# A minibinder against a bacterial cupin type-2 domain-containing protein

The binder covered a surface of this bacterial cupin type-2 domain-containing protein that runs from a short helix near the N-terminus, along a loop and a strand, to a loop near the C-terminus. All structures and binding effects described here are computational predictions, not experimental results.

Target sequence: MSNQRIFDMELVKVESLEKAVKTPFYQTDSTGGSVWVIKPGQTLPKHYHHNSDDIWVILQGTGVFYPTPDTEVPFTKGQVIVSKKGECHGAKNTGTEDIVFVSIVAPVPSDYDPVTTN

Starting binder, 67 residues: MSEAERRERRPRELAEQLDVLQVERQSLLRQNKALGNKSPELAAQIEAVVKQMLAVLDPMSEYMPFQ

Backbone model:
């Protein structure tokens, strides 16, 4: 259990050529934080959290955000995306740079419900 | 220890493994940066640690590690 309070995302983040990577870096009794790296062409699958909000702080890159299973909205560095309990969220890197963002989930524990095709 | 008990302790064990691997990886990154990010040997070591980290990160997502 770490007592670290200051995190450098350039040191925390992990990437993969195979798929988007989420790397957890803290958890309290109330919230948990992770950093995502999504390389060009990679996708963070559409899903829901029914028990938690998910807040994304976009640190680098551009892409499309999926606010519903069937729609997309462009996003870029410097933006914050809020997905409330039960709201669809996902992303695709449509740019040429890695997308890097912090995800904060509140409350913890959370859940994962993937968007499925019928 | 039963399989159910292992599943309850598993998320904490994975988080501890990730912490150790992060310390190792960050140390290697700092060493390579000090050499101008030009060491093939350090790059290979970093890649090996990243492979181990990815093997930890996959199952962590199943357990929601804050239970």
């Amino acid at each position: 259990m770490s007592n670290q309070r200051i995190f450098d995302m350039e040191l925390v983040k992990v990437e993969s050529l195979e798929k988007a990577v989420k790397t957890p870096f803290y958890q309290t009794d109330s919230t948990g934080g992770s950093v995502w790296v999504i390389k060009p062409g990679q996708t963070l699958p559409k899903h829901y959290h029914h028990n938690s909000d998910d807040i994304w702080v976009i640190l680098q890159g551009t892409g499309v955000f999926y606010p519903t299973p069937d729609t997309e909205v462009p996003f870029t560095k410097g933006q914050v995306i809020v997905s409330k309990k039960g709201e669809c969220h996902g992303a695709k890197n449509t740019g040429t740079e890695d997308i890097v963002f912090v995800s904060i989930v509140a409350p913890v524990p959370s859940d994962y419900d993937p968007v499925t095709t019928n | 220890m039963s399989e159910a008990e292992r599943r309850e302790r598993r998320p904490r064990e994975l988080a501890e493994q990730l912490d150790v691997l992060q310390v190792e990886r960050q140390s290697l990154l700092r060493q390579n940066k000090a050499l101008g990010n030009k060491s093939p040997e350090l790059a290979a070591q970093i890649e090996a640690v990243v492979k181990q980290m990815l093997a930890v990160l996959d199952p962590m997502s199943e357990y929601m590690p804050f239970q």

The binder faced the target with two helices and a C-terminal tail. Each mutant was compared with the template, meaning the best design up to that point.

## The tail and the helical face

The first mutant combined S2T and F66W. Binder Ser2 had no lasting contact with the target, while Phe66, in the tail, rested against target Gln27 and Val108. The pair was predicted to be harmless but brought no gain, and the template was unchanged. Thr2 remained unengaged, Trp66 lay against target Val105, Val108, Pro109 and Ser110, and binder Gln67 met target Lys22. The larger ring's wider reach did not translate into a better design.

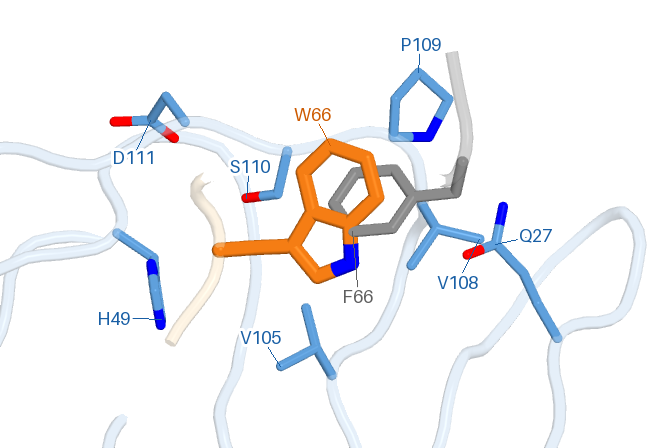
F66W near target Gln27, Val105, Val108, Pro109 and Ser110, with the old binder laid onto the new pose, the old side chain gray, the new one orange and target residues blue. Only one of the repeated predictions is pictured each time, with dashes for its possible hydrogen bonds; a bond that most other predictions lack is treated as absent in the text.

M64W enlarged a tail residue that had packed against target Tyr112. The mutant ranked level with the template and was not kept. Trp64 leaned on target Ser110 and Asp111 instead, and binder Phe66 left target Gln27, which suggests an even trade of contacts.

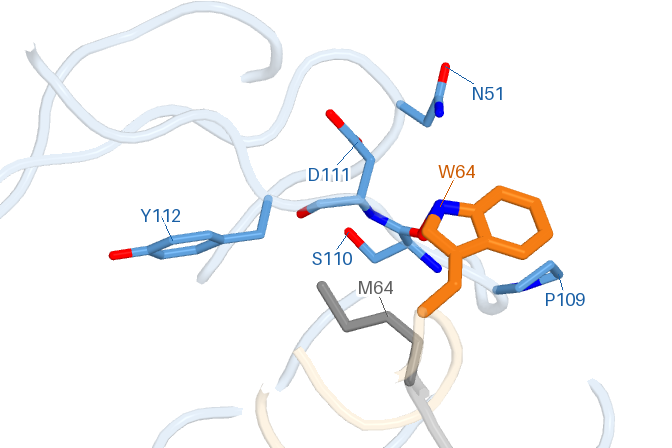
M64W beside target Ser110, Asp111 and Tyr112.

L18I and L57Q altered both helices. Binder Leu18, in helix 1, had grazed target Pro24, and Leu57, in helix 2, had skimmed the target strand from Val21 to Pro24. The modelled interaction got weaker, and the binder could not be placed reliably. A polar glutamine may suit this partly nonpolar patch poorly, but the two mutations were not separated.

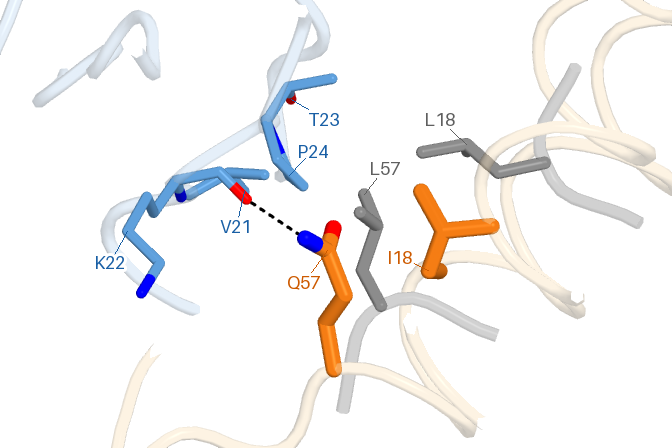
L57Q and L18I with target Val21, Lys22, Thr23 and Pro24.

In helix 2, M53P replaced a methionine that lay against target Val14. Predicted affinity decreased sharply, and no dependable binding arrangement emerged. Proline lacks both methionine's reach and a backbone NH, so it probably gave up the hydrophobic contact and distorted the helix at this point.

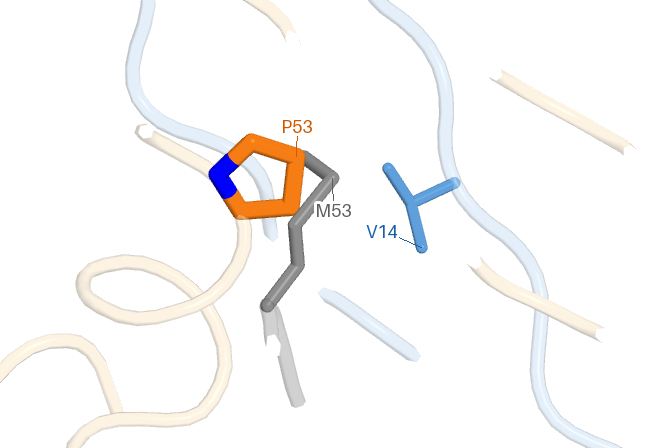
M53P next to target Val14.

Binder Arg30, in helix 1, only brushed target Leu11 before the mutation R30L. The ranking hardly moved, and the template stayed. Leu30 did pack against Leu11, but binder Phe66 lost its contact with target Gln27. Extra hydrophobic contact at this spot seemed to be worth little.

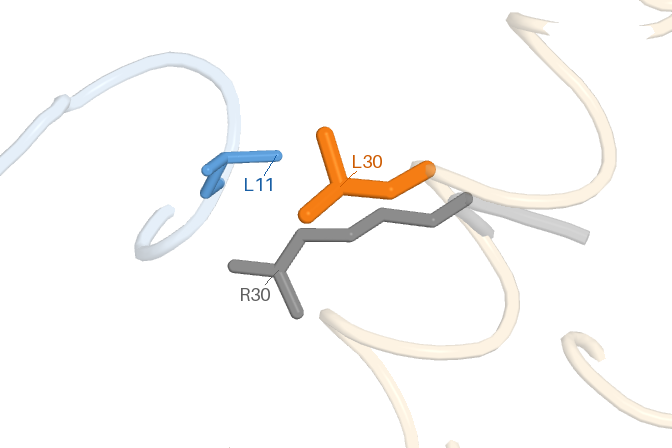
R30L next to target Leu11.

L57Y put an aromatic ring where the binder's leucine had lightly touched target Val21 through Pro24. This mutant ranked lower, and its position on the target was uncertain. Together with the earlier glutamine mutant, it suggests that a moderately sized, nonpolar side chain fits best against this strand.

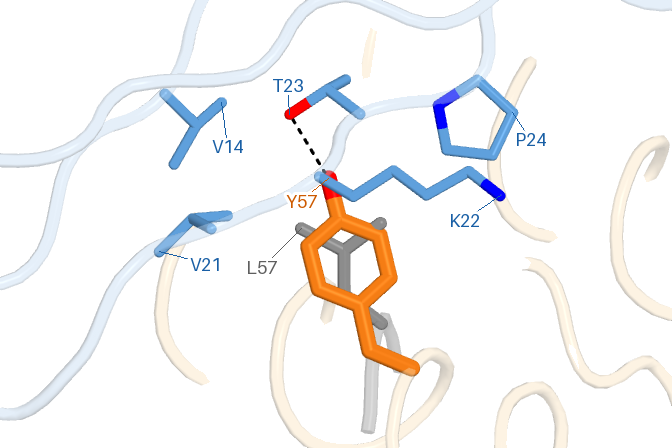
L57Y with target Val14 and the stretch from Val21 to Pro24.

M64P exchanged the tail methionine that rested on target Tyr112 for proline. The modelled interface improved, and this mutant became the template. Pro64 itself only grazed target Ser110, but the backbone of binder Gln67 gained a hydrogen bond to target Lys22, and binder Leu54 reached target Val14, while Phe66 came away from target Gln27. Proline restricts the backbone and may have held the tail in a useful shape, which the bulk of tryptophan would not have done.

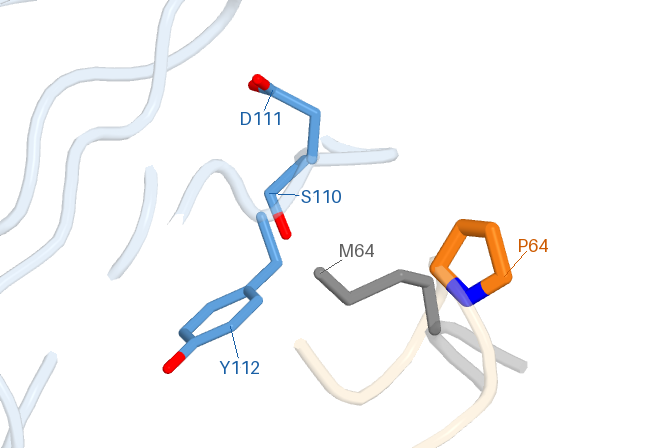
M64P beside target Ser110, Asp111 and Tyr112.

## The helices against target Leu11 to Val21

L54I and F66I were made together. Binder Leu54 had nestled among target Val14, Ser16 and Val21, while Phe66 now lay on target Pro24 and hydrogen-bonded through its backbone to target Lys22. The combination was predicted to be harmful and gave no trustworthy bound structure. Isoleucine branches close to the backbone and could have fitted poorly at either site.

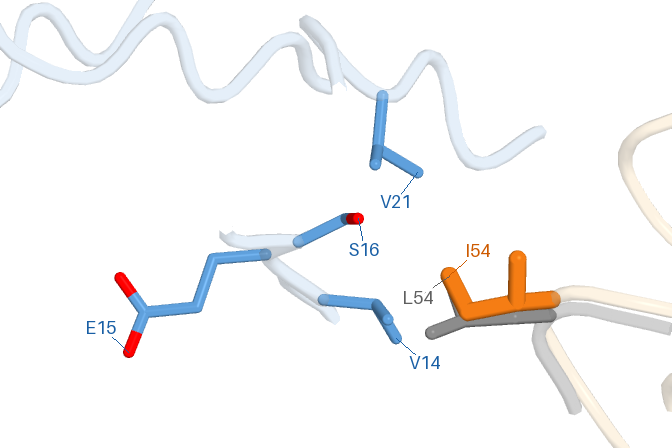
L54I among target Val14, Glu15, Ser16 and Val21.

L54M changed only the leucine that sat among target Val14, Ser16 and Val21. The modelled interaction got much weaker, leaving the binding mode unresolved. Methionine and isoleucine are both hydrophobic, so this site appears to need leucine's particular shape as well as its nonpolar character.

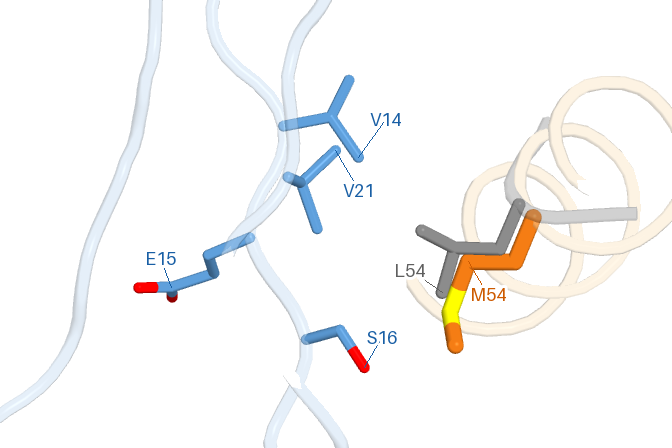
L54M laid onto the earlier design's pose, with target Val14, Glu15, Ser16 and Val21.

Q22I and R30F both fell in helix 1, where binder Gln22 had hydrogen-bonded to the backbone of target Val12 and Arg30 had just reached target Leu11. The mutant ranked far lower and could not be positioned with confidence. Isoleucine's side chain cannot form glutamine's hydrogen bond, and position 30 had tolerated leucine, so Q22I was the likelier cause, although this pair alone could not establish that.

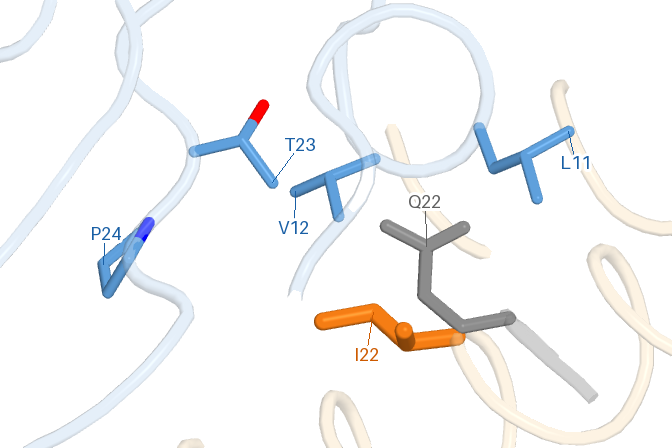
Q22I with target Leu11, Val12, Thr23 and Pro24.

## Helix 2 and its junction with the tail

P59A and P65E removed two binder prolines. Pro59, in helix 2, had made no persistent target contact, and Pro65, in the tail, had lightly touched target Gln27. Predicted affinity increased, and both mutations joined M64P in the template. Ala59 still had no partner, Glu65 still only brushed Gln27, and binder Met53 lost its packing against target Val14. These contacts do not explain the gain, and neither mutation can be credited alone.

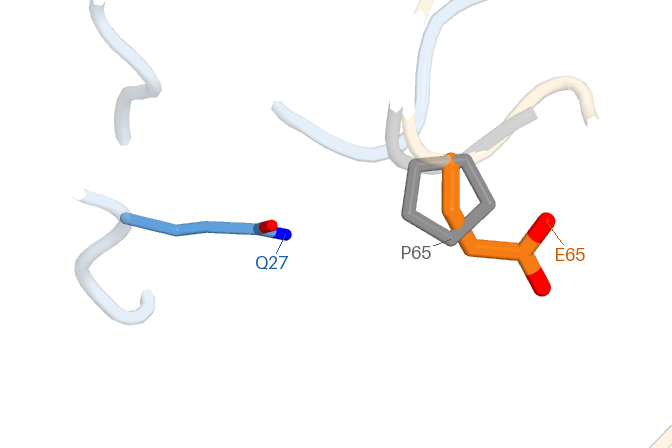
P65E beside target Gln27.

A55P placed a proline in helix 2, at an alanine with no stable contact to the target. The modelled interface improved greatly, and the mutation was carried forward. Pro55 did not engage the target either, but elsewhere binder Leu29 settled on target Leu11, Met53 regained target Val14 as Leu54 left it, and the Glu65 backbone hydrogen-bonded to target Gln27. The effect was presumably indirect, perhaps a change in helix shape that seated the whole binder better. Unlike the proline at position 53, this one replaced no contacting side chain.

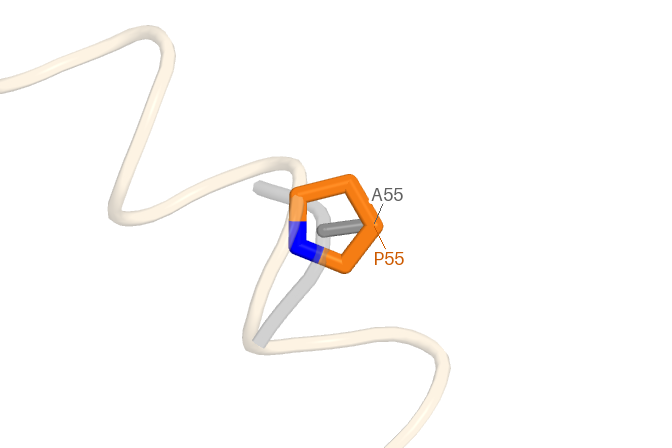
A55P in the binder, with no target residue near enough to be drawn.

E65G removed the side chain of the tail residue whose backbone bonded to target Gln27. The mutant ranked lower than the new template. Gly65 kept only a faint contact with Gln27, and binder Gln67 lost its hydrogen bonds to target His49 and Tyr112, although binder Leu57 gained contact with target Val14. Glycine's flexibility probably loosened the tail, as even a backbone bond can depend on the side chain attached.

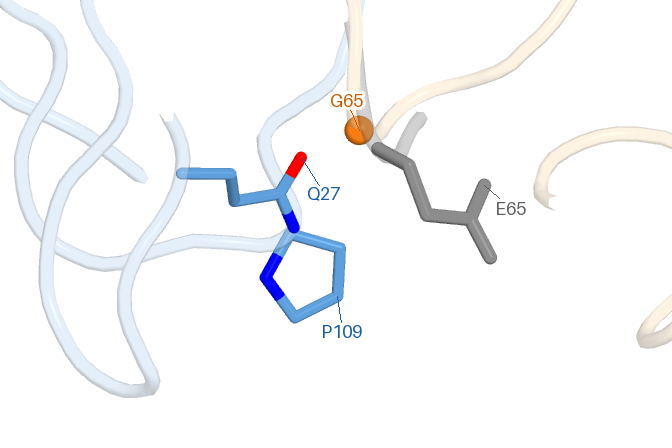
E65G with target Gln27 and Pro109.

## Helix 1 and the target's N-terminal segment

A15S added a hydroxyl to a binder alanine that had been in marginal contact with target Met1. Predicted affinity was essentially unchanged, so the template kept alanine. Ser15 formed a hydrogen bond to the backbone of Met1, but a bond to a probably mobile chain end may do little more than replace one to water.

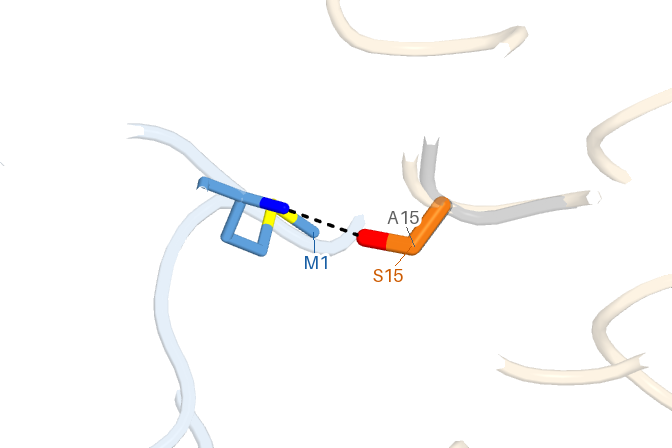
A15S next to target Met1.

Q22I was then made alone, replacing the binder glutamine that bonded to the backbone of target Val12. The modelled interface deteriorated severely. Ile22 merely skimmed target Thr23 and Pro24, and hydrogen bonds from binder Arg25, Gln26 and Gln67 to the backbones of target Val12, Leu11 and Tyr112, respectively, disappeared. New contacts from binder Leu18 to target Pro24 and from binder Asp19 to target Ser2 did not compensate. Gln22 seems to anchor a polar network, and its loss could account for the earlier result with R30F.

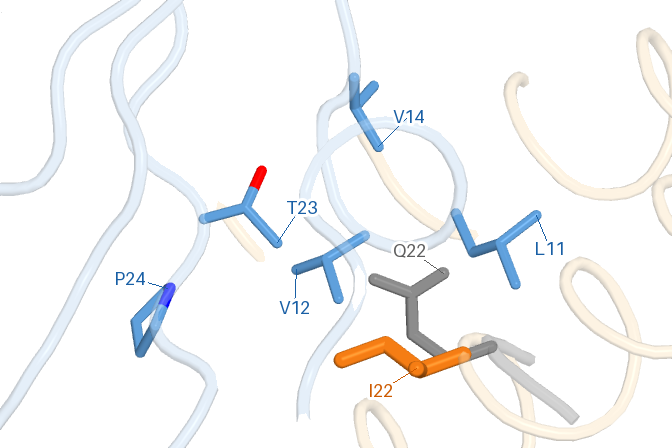
Q22I among target Leu11, Val12, Val14, Thr23 and Pro24.

R25E reversed the charge of a binder arginine that hydrogen-bonded to the backbone of target Leu11, Val12 and Lys13. It was predicted to be very harmful. Glu25 made only glancing contact with Leu11 and Lys13, and binder Gln22 and Gln67 lost their bonds to target Val12 and Tyr112. Added packing of binder Arg30 on target Leu11 and binder Leu57 on target Val14 did not rescue it. Arginine can donate hydrogen bonds to the carbonyls exposed at the end of a helix, whereas glutamate cannot and was probably repelled.

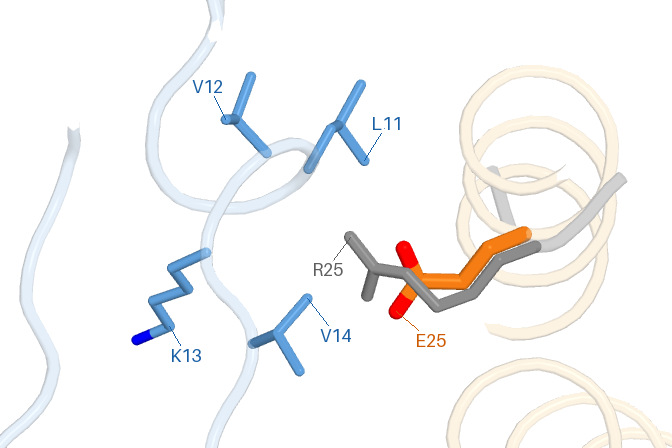
R25E with target Leu11, Val12, Lys13 and Val14.

## The interface as a whole

The best design carried A55P, P59A, M64P and P65E. It ranked far higher than the starting binder, and its interface was predicted with confidence.

Best design: MSEAERRERRPRELAEQLDVLQVERQSLLRQNKALGNKSPELAAQIEAVVKQMLPVLDAMSEYPEFQ

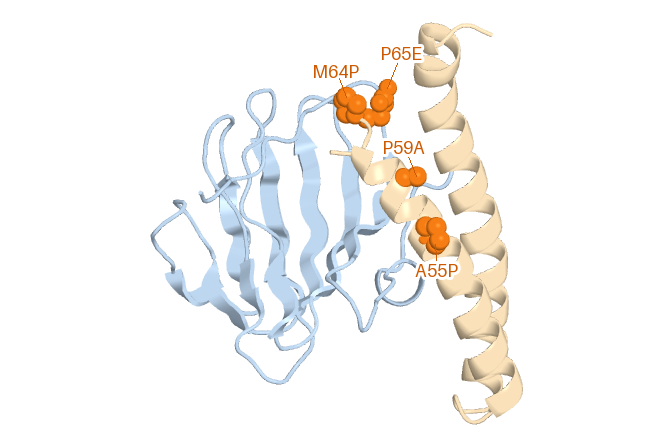
The whole final complex, with the target pale blue, the binder pale orange and the side chains that differ from the start shown as orange spheres.

On helix 1, the predictions favored long hydrogen-bond donors facing the target backbone from Leu11 to Lys13: binder Gln22 and Arg25 above all, supported by Gln26, with Leu29 packed against target Leu11. On helix 2 they favored well-fitted hydrophobic side chains, with Met53 on target Val14, Leu54 on target Ser16 and Val21, and Leu57 on target Thr23. Binder Met60 also covered target Pro24, and binder Asp58 formed a salt bridge with target Lys19, though neither was varied.

The preferred tail appeared to be a restrained one, bonding through the backbones of Pro64, Glu65, Phe66 and Gln67 to target Ser110, Gln27, Lys22 and His49. Phe66 also lay on target Pro24, and Gln67 on target Asp111 and Tyr112. Proline was favored at binder positions 55 and 64, probably for its effect on shape.

The predictions argued against a hydrophobic residue at binder position 22, an acidic one at 25, proline at 53, replacements for leucine at 54 or 57, and glycine at 65. Larger rings in the tail and extra contacts at positions 15 and 30 offered no predicted advantage.